# Side-chain choices in a minibinder against bacterial ribosome hibernation promoting factor

The binder covered an exposed strand edge of bacterial ribosome hibernation promoting factor, along with the sheet face and helix on either side. Its second strand paired with that edge, while its third helix lay across the sheet. All structures and binding changes here came from computation, not measurement.

Target sequence: MHSPVMKLILSTHNVTLTKAIEDHIISRINKADHLDRFAIDALVTLEHDHRKAPEKQFCCSMRLAMPGPDLFAEDFERDLYAAIDLVTKKIEQQIRKRHSKYKARKHTEAARTKRRRQESGI

Starting binder, 68 residues: QGVVVYPPEETGNPNNPVVAYNPDEMFESPDPEAFAGRVLEALRDSPRAQRMFLEEFELFERRYEREQ

Predicted starting complex, target first:
């Protein structure tokens, strides 16, 4: 019980939830180490919309509740697993950017403040 | 019942239990509010997860009404 217990909420619209789909989502989230490190909760939504073009009929969206603003991504693909994979990748990129931006912002703000004073900053 | 809770042993993730539900099943049930109450109870350990579910419930309810 070293980390907080985080919840994964899985919502399906016109998608029959199978063990394979569940395992795939869980596997992707487990590989995204940073999701667990932020003590976050995730809401994943899966949808199949027959009205869309064939290459866009499967939607996955993911919302992460974490310290700071929520993260959100969605993707529309011809295959549900592809949508899940691409959304997870987008979320991982956002987490990495926020983490790197936080570190860089602390360092860069100090440097930018020095430069602005030296340049008679306006 | 419509709400499925997967314990950590079944998910392969000891720290991340899964709560699954089908919004179509929820809104087609005799009592959608009771259904939502069961989801909230499954999420009782995380007010953050409860709020996230409630926001999604509101958004899905609006979509469901438009598509009727």
């Amino acid at each position: 019980m070293h980390s907080p217990v985080m919840k994964l909420i899985l919502s399906t619209h016109n998608v029959t939830l199978t063990k394979a789909i569940e395992d795939h989502i869980i596997s992707r989230i487990n590989k995204a180490d940073h999701l667990d490190r932020f003590a976050i909760d995730a809401l994943v939504t899966l949808e199949h919309d027959h009205r869309k073009a064939p290459e866009k009929q499967f939607c996955c969206s993911m919302r992460l509740a974490m310290p700071g603003p929520d993260l959100f991504a969605e993707d529309f693909e011809r295959d549900l697993y592809a949508a899940i994979d691409l959304v997870t990748k987008k979320i991982e990129q956002q987490i990495r950017k926020r983490h790197s931006k936080y570190k860089a912002r602390k360092h860069t703000e100090a440097a930018r403040t020095k430069r602005r004073r030296q340049e008679s900053g306006i | 019942q419509g709400v499925v809770v997967y314990p950590p042993e079944e998910t392969g993730n000891p720290n991340n239990p899964v709560v699954a539900y089908n919004p179509d099943e929820m809104f087609e049930s005799p009592d959608p509010e009771a259904f939502a109450g069961r989801v909230l109870e499954a999420l009782r350990d995380s007010p953050r997860a409860q709020r996230m579910f409630l926001e999604e419930f509101e958004l899905f309810e609006r979509r469901y009404e438009r598509e009727q």

## 1. Asparagine in place of Thr11

Asparagine in place of Thr11 left predicted binding about the same as the starting design's. The threonine, in a binder loop, had rested against target Ile26, whereas asparagine found no stable partner. Binder Glu10 also lost its backbone hydrogen bond to target Lys19, suggesting that neither contact contributed much.

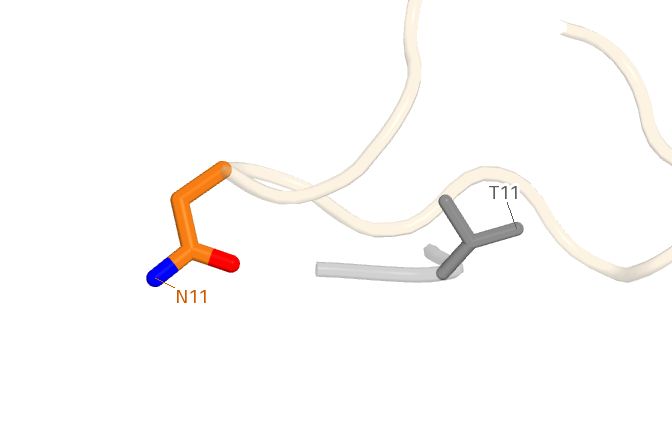
Asparagine (orange) in place of Thr11 (gray), with the old binder overlaid on the new pose and no target residue, otherwise blue, near enough to draw. Throughout, dashed lines are the polar contacts of just the one model drawn; the text goes by what most predictions agree on, which may be fewer bonds.

## 2. Aspartate in place of Ala20, asparagine in place of Asp24

With aspartate in place of Ala20 and asparagine in place of Asp24, the mutant was predicted to bind worse. Ala20, on the pairing strand, had grazed target Leu10 and Leu17, and Asp24, in the first helix, had brushed target His13 and Asn14. The mutant could not be placed reliably. A charge beside leucines may have been costly, but neither substitution was tested alone.

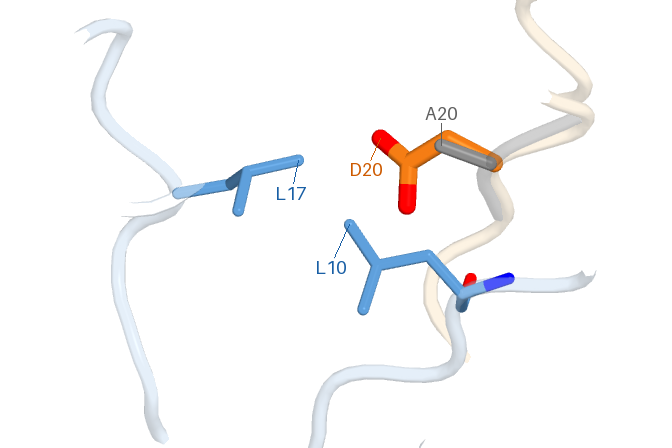
Aspartate in place of Ala20, with target Leu10 and Leu17.

## 3. Lysine in place of Met52

Computed binding went down sharply with lysine in place of Met52. From the third helix, methionine had lain against target Asp41, Ala42, Leu43, Arg63 and Ala65. No dependable bound arrangement emerged for the mutant. Burying a charge means stripping away its water, a cost this partly nonpolar patch probably could not repay.

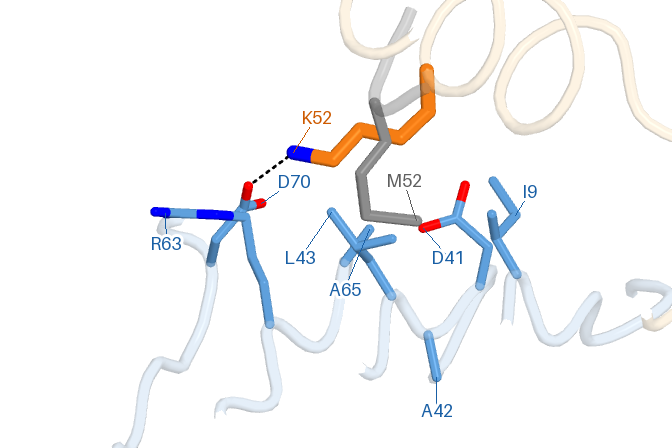
Lysine in place of Met52, with target residues including Asp41, Leu43 and Arg63.

## 4. Alanine in place of Tyr21

The mutant with alanine in place of Tyr21 came out far behind in the prediction. Tyrosine had covered target Ile9 and Ser11 while its backbone hydrogen-bonded to target Leu10 and Thr12. The mutant's position on the target was uncertain. Since alanine can make the same backbone bonds, the missing ring was the likely cause.

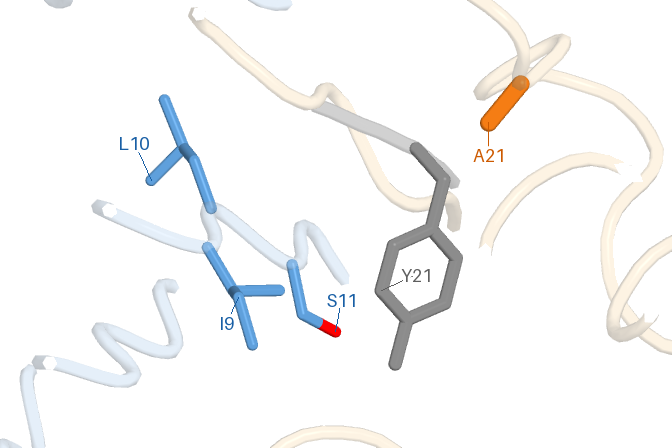
Alanine in place of Tyr21, overlaid on the earlier pose beside target Ile9, Leu10 and Ser11.

## 5. Leucine in place of Met52

With leucine in place of Met52, the design was predicted to bind far more tightly. Leucine met the same target residues as methionine, Asp41, Ala42, Leu43, Arg63 and Ala65, so the contacts alone did not explain the gain. Being less flexible and well suited to a helix, it may have filled the site with less loss of freedom. This became the best design so far.

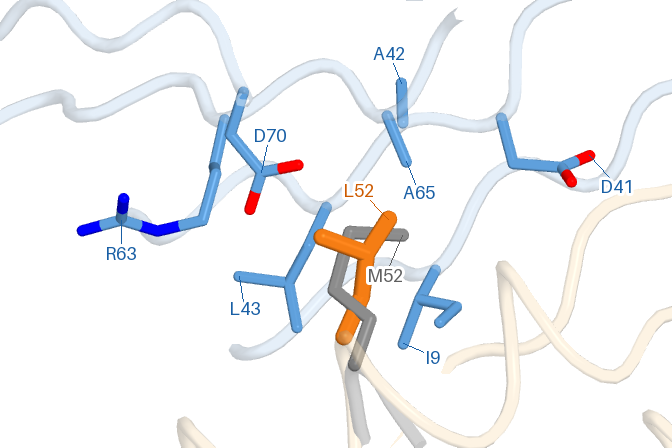
Leucine in place of Met52, with target residues including Ala42, Leu43 and Ala65.

## 6. Isoleucine in place of Asn16

Predicted affinity was higher with isoleucine in place of Asn16. At the start of the pairing strand, asparagine had touched target Met6 and hydrogen-bonded to target Asn30. Isoleucine only skimmed target Met6, Leu8, Ile26 and Asn30, and binder Val18 lost contact with target Ile26. The contacts offered no clear explanation, though isoleucine favors strands and may have suited these mostly nonpolar surroundings. It was carried forward with Leu52.

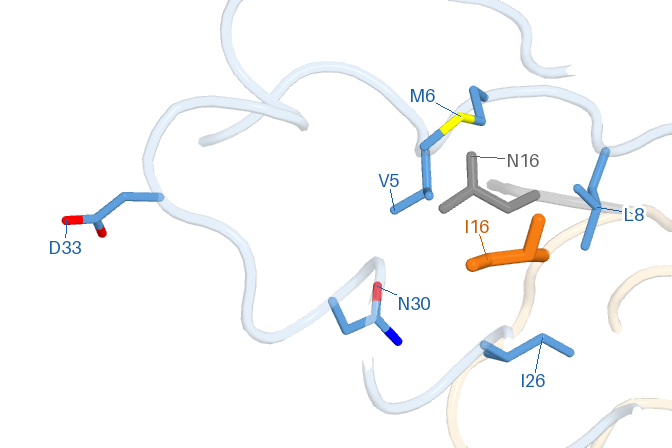
Isoleucine in place of Asn16, with target residues including Met6, Leu8, Ile26 and Asn30.

## 7. Leucine in place of Tyr6

Leucine in place of Tyr6 came out about level with the best design so far in the prediction. Tyrosine, on the first strand, had leaned on target Glu22, which leucine hardly reached. New contacts from binder Ile16, Val18 and Glu56 to target Asn30, Ile26 and Thr45, respectively, may have compensated. Tyr6 stayed.

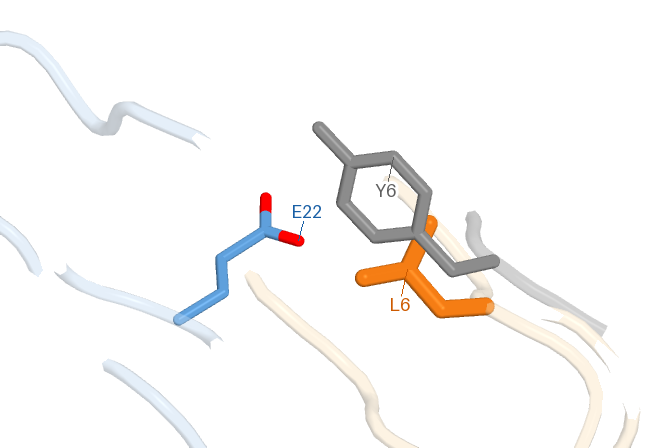
Leucine in place of Tyr6, with target Glu22.

## 8. Glutamine in place of Ala42, glutamate in place of Asp45

Glutamine in place of Ala42, together with glutamate in place of Asp45, made little difference to computed binding. Binder position 42, in the second helix, still hydrogen-bonded to target Lys7 through backbone, and the longer acid at loop position 45 preserved the salt bridge to that lysine. The interface chemistry was largely unchanged, and neither substitution was kept.

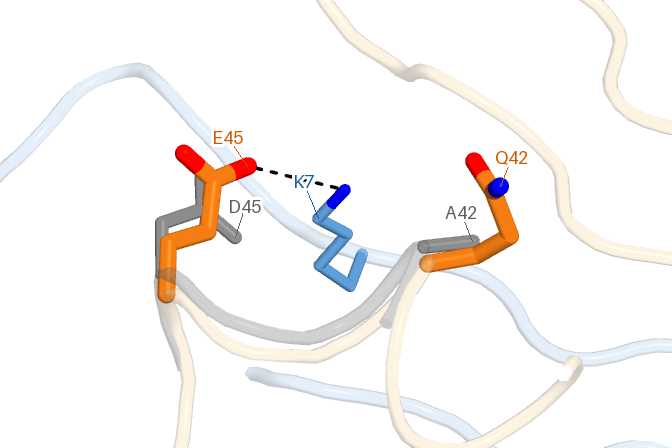
Glutamine in place of Ala42 and glutamate in place of Asp45, with target Lys7.

## 9. Leucine in place of Ile16 and of Tyr21

The mutant with leucine in place of both Ile16 and Tyr21 was predicted to bind far worse. Leu16 settled against target Met6, and Leu21 retained tyrosine's packing partners and backbone bonds. Among shifts elsewhere, binder Asp24 traded its hydrogen bond from target His13 to Asn14, and binder Arg48 lost its salt bridge to target Asp41. Leucine may have been a poor substitute for a flat ring, but the effects of the two substitutions could not be separated.

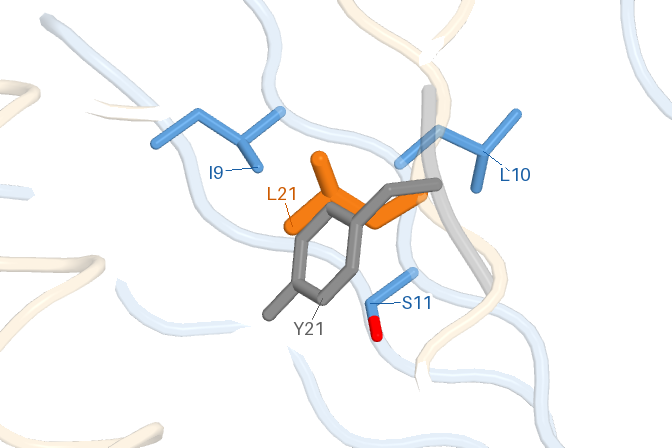
Leucine in place of Tyr21, with target Ile9, Leu10 and Ser11.

## 10. Asparagine in place of Tyr6, valine in place of Leu52

Predicted affinity was much lower with asparagine in place of Tyr6 and valine in place of Leu52. Asn6 hydrogen-bonded to target Glu22 where tyrosine had packed. Val52 reached target Leu43 and Arg63 but no longer Asp41, Ala42 or Ala65, and binder Arg48 lost its salt bridge. Valine, shorter and less comfortable in helices, was the likelier cause, although it was not tested alone.

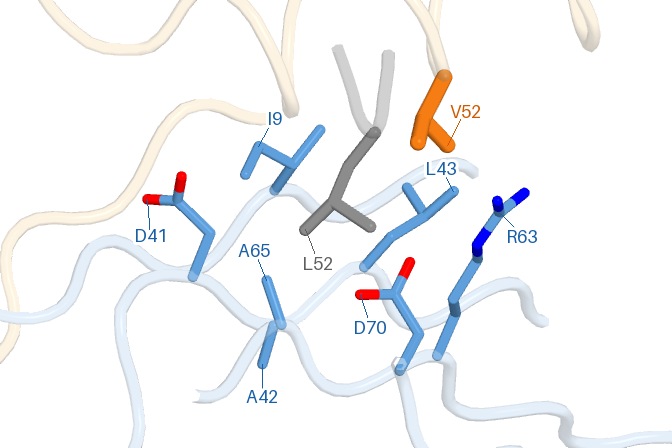
Valine in place of Leu52, with target residues including Asp41, Leu43, Arg63 and Ala65.

## 11. Proline in place of Val19

Proline in place of Val19 sent computed binding down steeply. In the middle of the pairing strand, valine had formed backbone hydrogen bonds with target Leu8 and Leu10. The mutant gave no trustworthy complex. Proline lacks an amide hydrogen and constrains the backbone, so it probably disturbed the pairing.

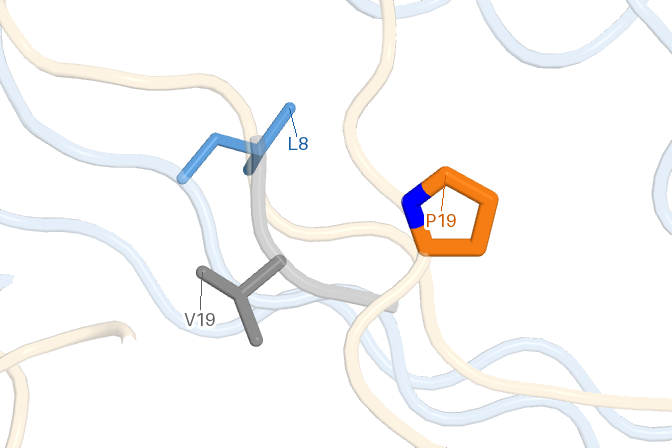
Proline in place of Val19, overlaid on the earlier pose beside target Leu8.

## 12. Glycine in place of Val18, proline in place of Val19

With glycine in place of Val18 and proline in place of Val19, the design was predicted to bind far more weakly. Val18 had rested on target Leu8, next to the backbone bonds of Val19, and the mutant had no convincing placement. Glycine may have loosened the strand, but proline alone had already caused a large drop.

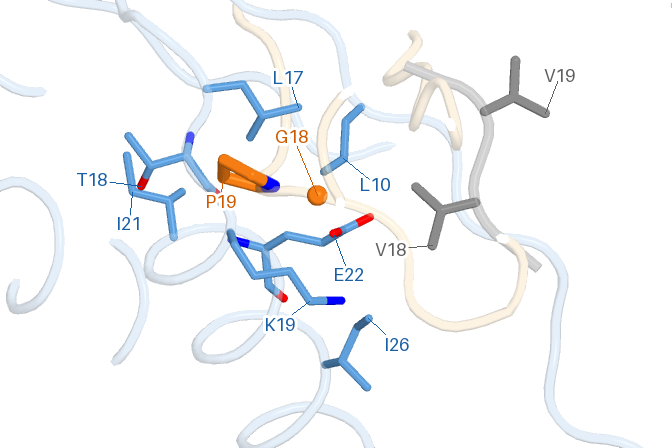
Glycine in place of Val18 and proline in place of Val19, overlaid on the earlier pose near target Leu10, Leu17, Glu22 and Ile26.

## 13. Alanine in place of Pro17, histidine in place of Arg48

The mutant with alanine in place of Pro17 and histidine in place of Arg48 came out ahead in the prediction. Ala17 kept proline's backbone bond to target Leu8, added another to target Met6 and touched target Lys7, plausibly because its amide hydrogen let the pairing extend. In the third helix, His48 lay against target Ile40 and Ala65, giving up arginine's bonds to target Ala39 and Asp41.

Elsewhere, binder Pro8 met target Val5, and binder Tyr21 gained a hydrogen bond to target Ser11. Binder Ser46 switched from target Asp41 to Lys7, which lost its salt bridge with binder Asp45. Neither substitution could be credited alone, and both joined the best design so far.

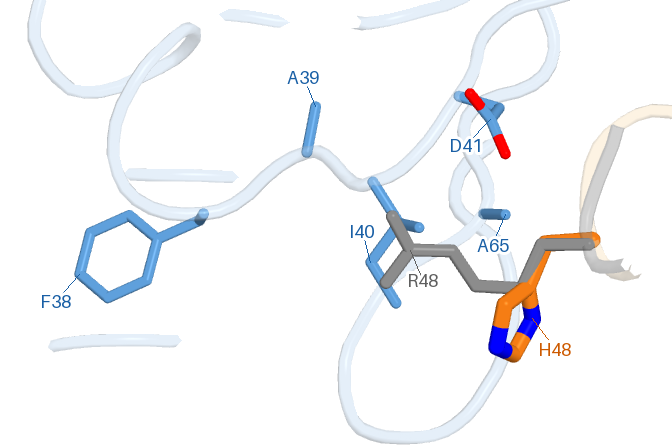
Histidine in place of Arg48, with target Phe38, Ala39, Ile40, Asp41 and Ala65.

## 14. Arginine in place of Tyr21

Arginine in place of Tyr21 left predicted affinity far lower. It retained the backbone bond to target Leu10 but lost the one to Thr12, along with tyrosine's contacts with target Ile9 and Ser11. A flexible, charged chain apparently could not cover this surface as the ring had, despite some contacts gained along the target's helix.

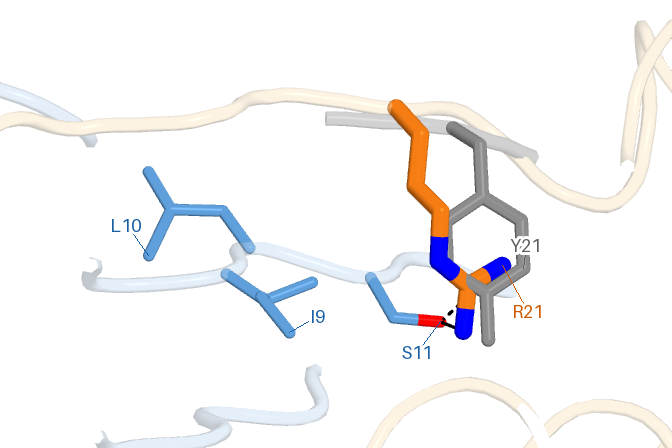
Arginine in place of Tyr21, with target Ile9, Leu10 and Ser11.

## 15. Asparagine in place of Tyr21, arginine in place of Ala49

Computed binding fell a long way with asparagine in place of Tyr21 and arginine in place of Ala49. Tyr21 had covered target Ile9 and Ser11, while Ala49, in the third helix, had sat against target Lys7 and Asp41. How the mutant would dock was unclear. Either losing the ring or putting a bulky positive group beside a lysine could have been responsible.

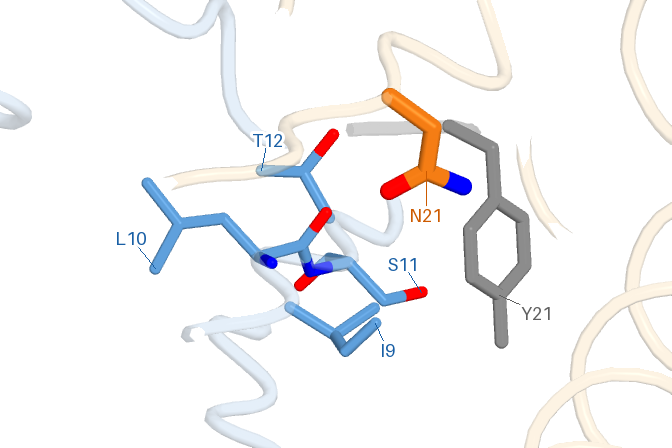
Asparagine in place of Tyr21, with target Ile9, Leu10, Ser11 and Thr12.

## 16. Leucine in place of Ala49

The mutant with leucine in place of Ala49 was predicted to bind much worse. Leucine reached target Ile9 as well as Lys7 and Asp41, but alanine's backbone hydrogen bond to Asp41 disappeared. Binder Ile16, Ala17 and Val18 also lost their packing against target Leu8, Lys7 and Leu10, respectively. The extra bulk may have wedged the surfaces apart.

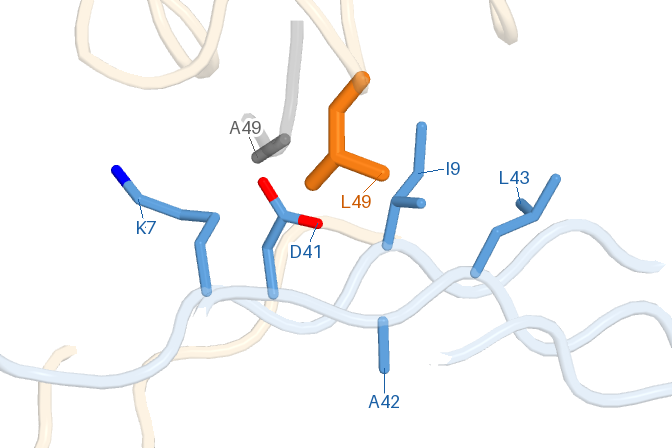
Leucine in place of Ala49, with target residues including Lys7, Ile9 and Asp41.

## 17. Proline in place of Val19, with Ala17 and His48 present

In this background, proline in place of Val19 came out behind in the prediction. Proline touched target Ile9 and kept valine's backbone bond to target Leu10, but lost the bond to Leu8, consistent with its missing amide hydrogen. The penalty was milder than in mutant 11, perhaps because the extended pairing at binder Ala17 helped hold the strand.

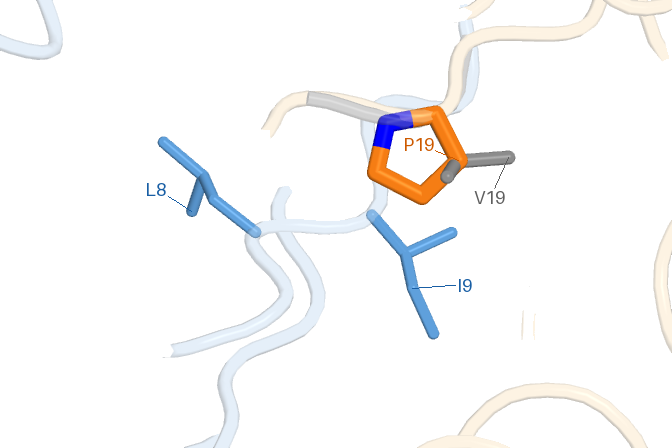
Proline in place of Val19, with target Leu8 and Ile9.

## 18. Alanine in place of Glu56

Predicted affinity was essentially unchanged with alanine in place of Glu56. Glutamate had stretched from the third helix across target Leu43 and Thr45, while alanine only just reached Leu43. Those contacts seemed to add little, and the substitution was not kept.

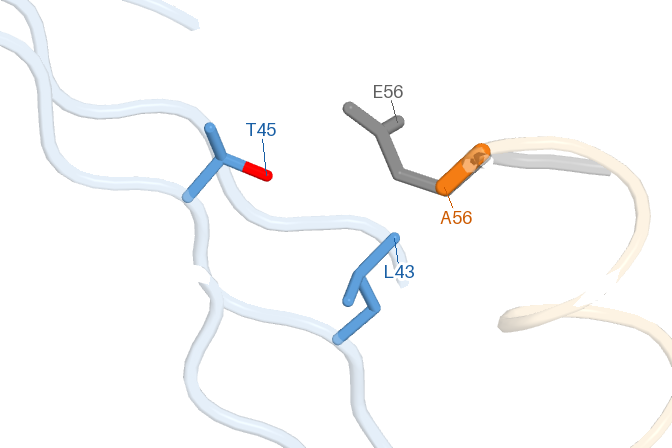
Alanine in place of Glu56, with target Leu43 and Thr45.

## What this target wants from a binder

The best design overall was mutant 13, which carried Ile16, Ala17, His48 and Leu52 and was predicted to bind far better than the start.

Final binder: QGVVVYPPEETGNPNIAVVAYNPDEMFESPDPEAFAGRVLEALRDSPHAQRLFLEEFELFERRYEREQ

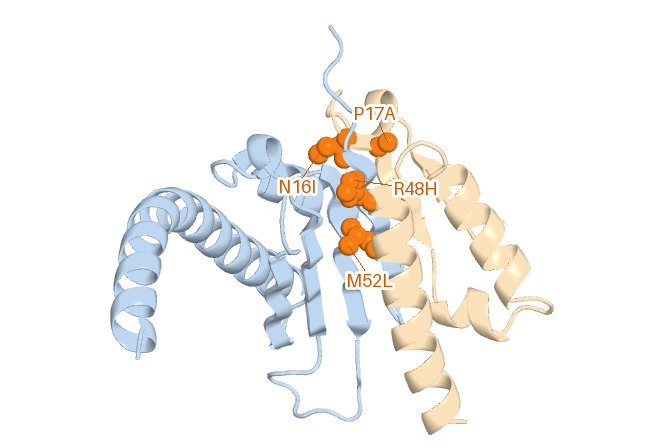
The final complex, with the target pale blue, the binder pale orange and side chains that differ from the start as orange spheres.

The predictions favored an uninterrupted binder strand paired with the target's backbone from Met6 to Thr12. That meant free backbone amides at binder positions 17 and 19, a strand-forming nonpolar residue at 16, and tyrosine at 21 over target Ile9 and Ser11. Every mutant lacking that tyrosine fell far behind, though no other aromatic residue was tried.

On the sheet face, the predictions favored a small side chain at binder position 49 and leucine at 52, with histidine at 48 supported only in combination with Ala17. Binder positions 6, 11, 42, 45 and 56 each tolerated a substitution. The things to avoid, on this computed evidence, were proline within the paired strand, loss of the ring at 21, bulk at 49, and lysine or probably too short a side chain at 52.